Mutating a nanobody against D-glycero-alpha-D-manno-heptose 1-phosphate guanylyltransferase

Target, the bacterial enzyme: MKAMVLCAGFGTRLGALTRETPKPMLPLAGRPVLDYVLRHLARHGFDDIVVNLHFRPEMIRDYCGDGSRFGVNLTYSYEIEPLGTAGAVRAAADHFRGGSFLVQYGDVLTAHDFGALRAAHAERGALATILTHRRARSNSVVVVGADERVERFLERPTEEERRGVDSDRVFSGVLLAEPEVLDLIPPTGPRDFPRDVFPAVVGAGRLYAHPLNGYRCAIDSPERLAAAEAAVRDGLVG

Starting nanobody, numbered sequentially along the chain: QVQLVETGGGLVQPGGSLRLSCTASGFTISGLDMTWYRQAPGKQRELVAVINKNGSITNYTDSVRGRFTISRDNTKNMVYLQMNSLKPEDTAVYYCNVLGGDSWGQGTQVTVSS

All structures here, and all verdicts on whether a mutation helps, hurts or leaves binding alone, come from computation rather than measurement.

1. The first mutant, made on the starting nanobody as template, combines D33R and I57L. Asp33 in CDR1 forms a salt bridge with the target's Arg61, and Ile57 in CDR2 rests against its Thr75 and Ser77. The predicted effect is strongly negative, and no reliable complex emerges. Two facing arginines would probably repel each other, though the differently branched leucine may also contribute.

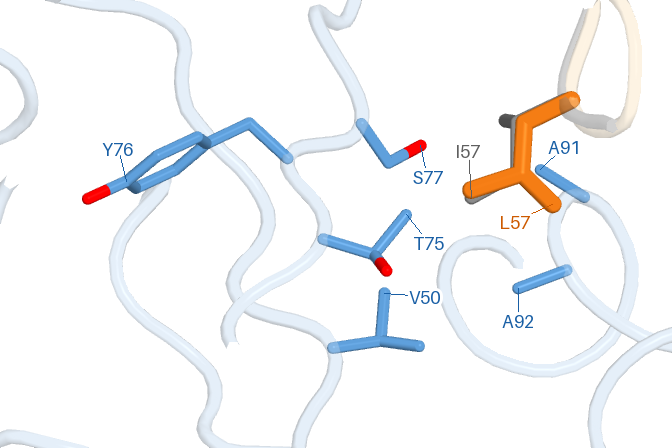
I57L overlaid on the template's pose near the target's Thr75 and Ser77, with the old side chain gray, the new one orange and target residues blue. In every panel, a dashed line is a polar contact in that particular model; some don't hold up in repeat predictions, and the text doesn't count them.

2. D33E lengthens the acid paired with the target's Arg61, while S56M replaces a CDR2 serine that only grazes the target's Thr75. The pair is computed to be unfavorable. Glu33 keeps the salt bridge, Met56 lies against the target's Asp94, and the binder's Ile57 reaches the target's Val50. These contacts do not explain the decline.

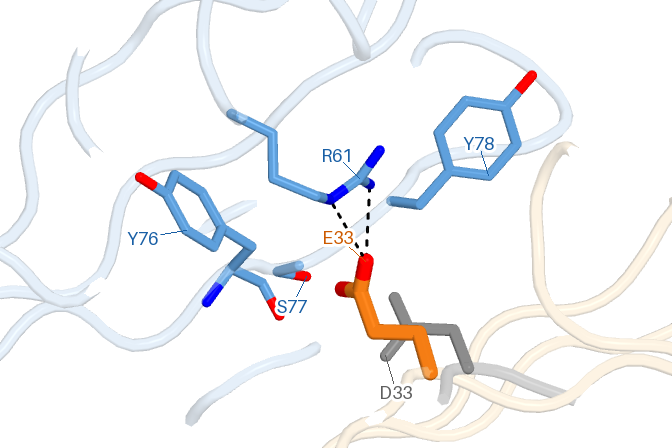
D33E beside the target's Arg61, Tyr76, Ser77 and Tyr78.

3. D33Y swaps the same acid for an aromatic ring, and N59L replaces a CDR2 asparagine that hydrogen-bonds to the target's Ser77 and the backbone of its Tyr78. This is predicted to diminish binding sharply, leaving the placement uncertain. Leucine's side chain cannot hydrogen-bond and tyrosine is uncharged, so two polar anchors are probably lost together.

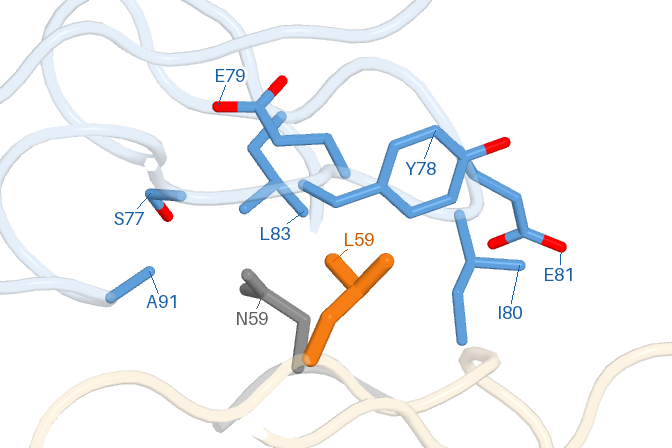
N59L superimposed on the template's pose, with the target's Ser77, Tyr78 and Ile80.

4. I57P and T58N alter neighbors in CDR2, where Ile57 contacts the target's Thr75 and Ser77 and Thr58 brushes its Ala91. The computed result is highly unfavorable, with no dependable binding mode. Proline at 57 removes a backbone NH and shortens the hydrophobic side chain, which may spoil the fit against the target's strand; the share of Asn58 is unknown.

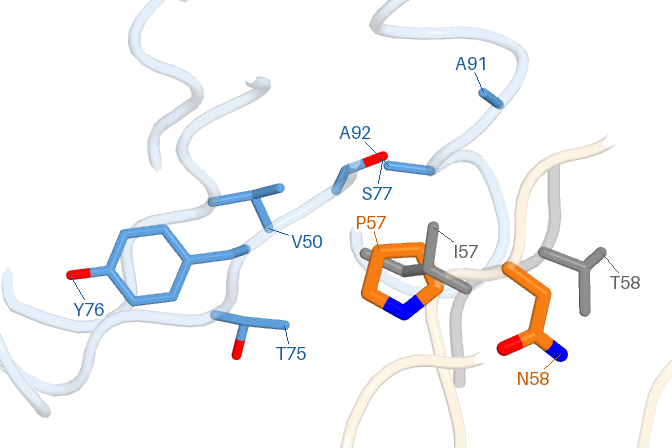
I57P and T58N near the target's Thr75, Ser77 and Ala91.

5. N59R changes the asparagine bonded to the target's Ser77 and Tyr78, and L99Q changes a CDR3 leucine lying against that same tyrosine. Here the predicted effect is heavily negative, and the nanobody finds no convincing position. Arginine may be too long to reproduce the asparagine's bonds, and glutamine offers the ring a less hydrophobic partner.

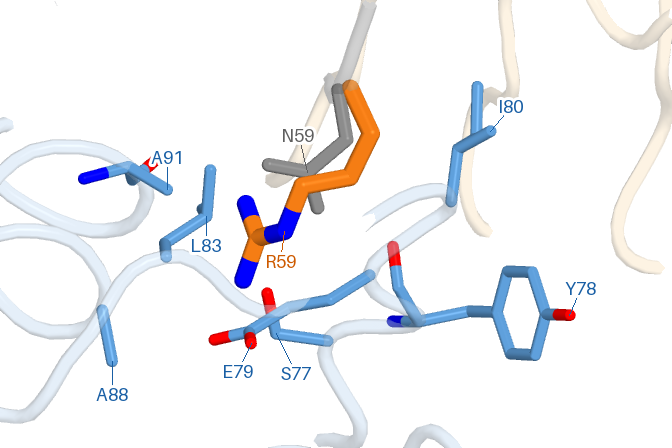
N59R placed on the template's pose, alongside the target's Ser77, Tyr78 and Glu79.

6. Next come V50I and T58D. The binder's Val50, in CDR2, nestles against the target's Tyr78 and Ile80, while Thr58 skims its Ala91. Together they are predicted to diminish binding greatly, and the complex cannot be modelled with confidence. An extra carbon may crowd a snug site, or the new charge may sit poorly near alanine.

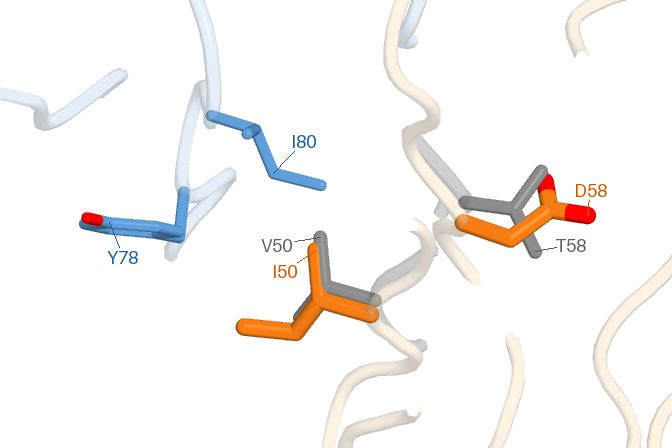
V50I and T58D, shown with the target's Tyr78 and Ile80.

7. D33A trims the acid that pairs with the target's Arg61, and V50W enlarges the valine touching its Tyr78 and Ile80. The combination is computed to be very unfavorable and yields no trustworthy structure. An indole plausibly overfills the valine's space, although the missing carboxylate could matter too.

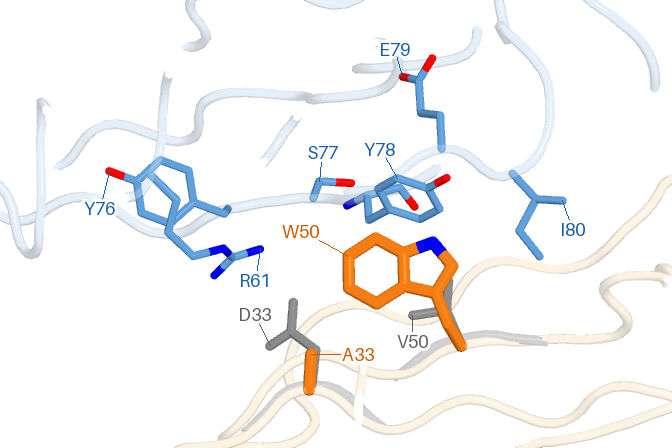
V50W and D33A laid over the template's pose, near the target's Arg61, Tyr78 and Ile80.

8. V50S makes that valine small and polar, while N59D turns the amide bonded to the target's Ser77 and Tyr78 into an acid. A large negative effect is predicted, without a settled pose. Serine likely gives up hydrophobic contact, and aspartate, despite having asparagine's shape, cannot donate a side-chain hydrogen bond.

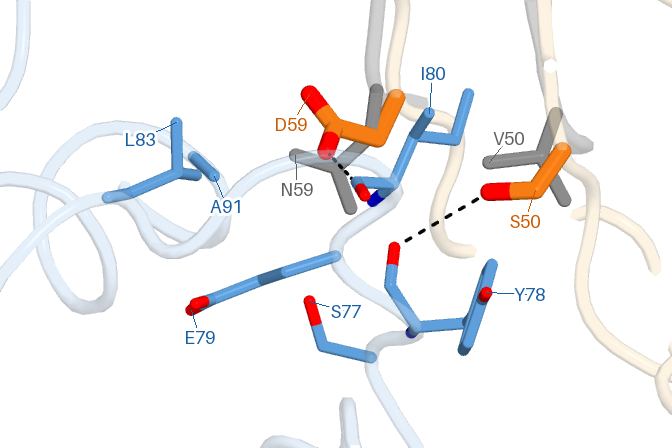
N59D and V50S next to the target's Ser77, Tyr78 and Ile80.

9. T58W and N59W replace the threonine near the target's Ala91 and the asparagine bonded to its strand. This mutant is predicted to diminish binding severely, and its orientation is unresolved. Adjacent indoles may be too bulky, and once again the amide at 59 is gone.

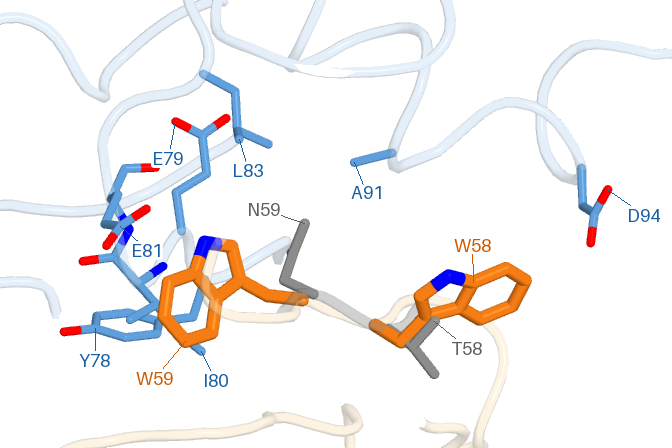
N59W and T58W set onto the template's pose, among the target's Tyr78, Ile80, Ala91 and Asp94.

10. N52S shortens a CDR2 residue in light contact with the target's Thr75 and Tyr76, and L99Y changes the leucine against its Tyr78. The predicted effect is positive, and this mutant becomes the template. Ser52 remains a marginal contact, but Tyr99 now lies against both Arg61 and Tyr78 of the target. The binder's Lys53 gains hydrogen bonds to the target's Asn73 and Leu74 backbone, and Ser56 bonds to the target's His95, while framework Thr61 leaves the target's Ile80. An aromatic ring suits the flat faces of arginine and tyrosine, and the smaller serine may let CDR2 settle, so either mutation could be responsible.

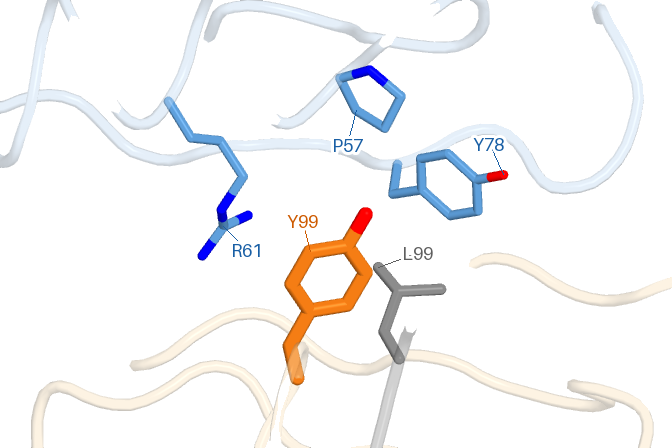
L99Y with the target's Pro57, Arg61 and Tyr78.

11. D33V removes the acid bridging to the target's Arg61, and Y99L restores leucine where tyrosine touches Arg61 and Tyr78. The pairing is computed to be strongly unfavorable, with no credible complex. Leucine served in the starting nanobody alongside Asp33, so the trouble may lie in losing both partners of the arginine at once.

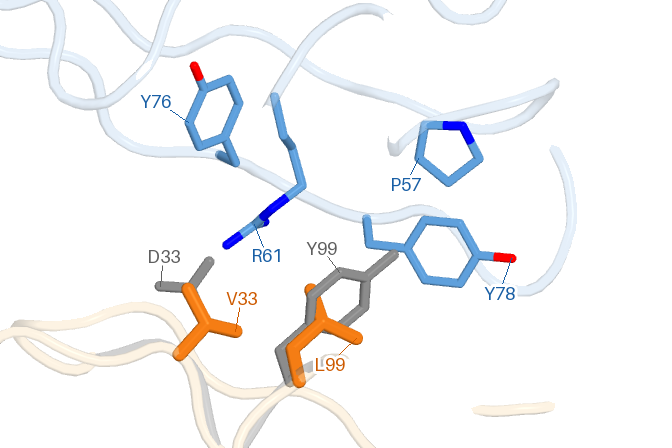
Y99L and D33V overlaid on the template's pose, by the target's Pro57, Arg61 and Tyr78.

12. S56L replaces the serine that touches and hydrogen-bonds to the target's His95, and Y99W enlarges the ring against its Arg61 and Tyr78. These mutations are predicted to boost binding, and both enter the template. Leu56 leans on the target's Asp94. Trp99 spreads across the target's Leu53, Pro57, Arg61 and Tyr78, with a backbone hydrogen bond to Arg61. The broader ring probably fills this patch better, though its effect is not isolated. Notably, Asp33 loses its salt bridge, so that interaction appears dispensable here.

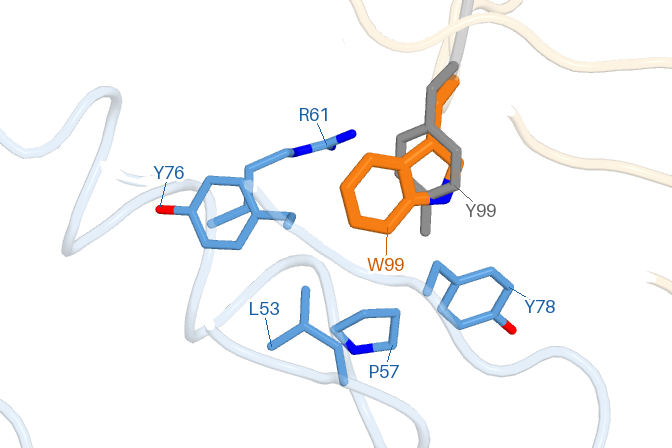
Y99W among the target's Leu53, Pro57, Arg61 and Tyr78.

13. I29F changes a CDR1 residue with no persistent target contact, and T58P changes the threonine skimming the target's Ala91. The computed effect is favorable, so the template takes both. Phe29 makes no steady contact either, and Pro58 only brushes Ala91, but the binder's Asn54 now hydrogen-bonds to the target's His95 and Ile57 presses against that histidine. The benefit is probably indirect: proline may stiffen CDR2 in a useful shape, or phenylalanine may improve packing within the nanobody.

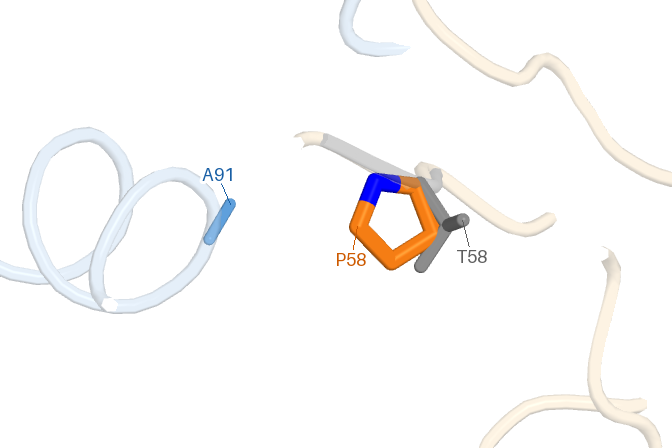
T58P beside the target's Ala91.

14. N54K replaces the CDR2 asparagine bonded to the target's His95, and W99M replaces the indole covering its Leu53, Pro57, Arg61 and Tyr78. The predicted effect is strongly negative, and the template stands. Lys54 merely grazes the target's Asn73, and Met99 retains only Tyr78. Losing both the histidine bond and the broad ring contact likely outweighs a new backbone hydrogen bond between the binder's Asp62 and the target's Glu81.

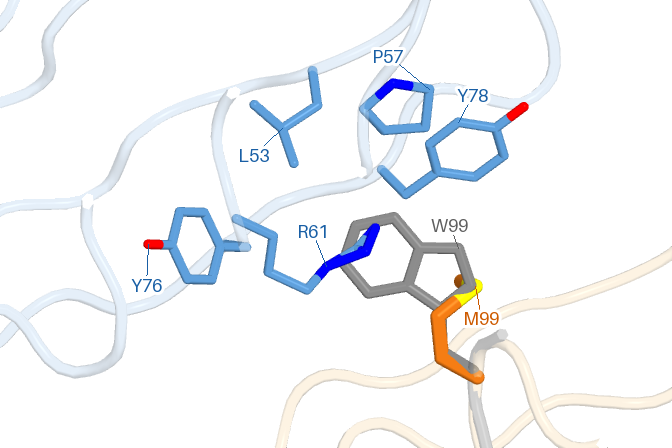
W99M with the target's Leu53, Pro57, Arg61 and Tyr78.

The best design is mutant 13, carrying I29F, N52S, S56L, T58P and L99W relative to the start. Its interface is modelled confidently, and its predicted binding is far better than the starting nanobody's.

Final sequence: QVQLVETGGGLVQPGGSLRLSCTASGFTFSGLDMTWYRQAPGKQRELVAVISKNGLIPNYTDSVRGRFTISRDNTKNMVYLQMNSLKPEDTAVYYCNVWGGDSWGQGTQVTVSS

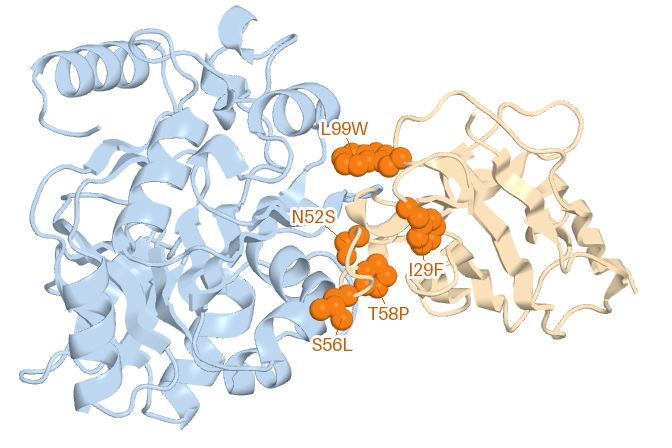
The final complex, with the target pale blue, the binder pale orange and the side chains that differ from the start as orange spheres.

For this target, the predictions favor a binder that surrounds Tyr78 and follows the strand leading to it. They favor a large aromatic at binder position 99, preferably tryptophan, to cover the target's Leu53, Pro57, Arg61 and Tyr78. A compact valine at 50, together with framework Leu47, meets the target's Tyr78 and Ile80, while asparagine at 59 supplies an amide for its Ser77 and Tyr78 backbone. Elsewhere in CDR2, Lys53 bonds to the target's Asn73 and Leu74, and Asn54 to its His95. Hydrophobic Leu56 and Ile57 lie against the helix bearing the target's Asp94 and His95, with small Ser52 and rigid Pro58 nearby.

The predictions argue against changing the size or polarity of binder Val50, replacing Asn54, Ile57 or Asn59, or giving up the ring at 99. Asp33 is also best kept, since every mutant replacing it fared worse, even though the final model lacks its salt bridge. Because mutations always came in pairs, each of these preferences remains an inference.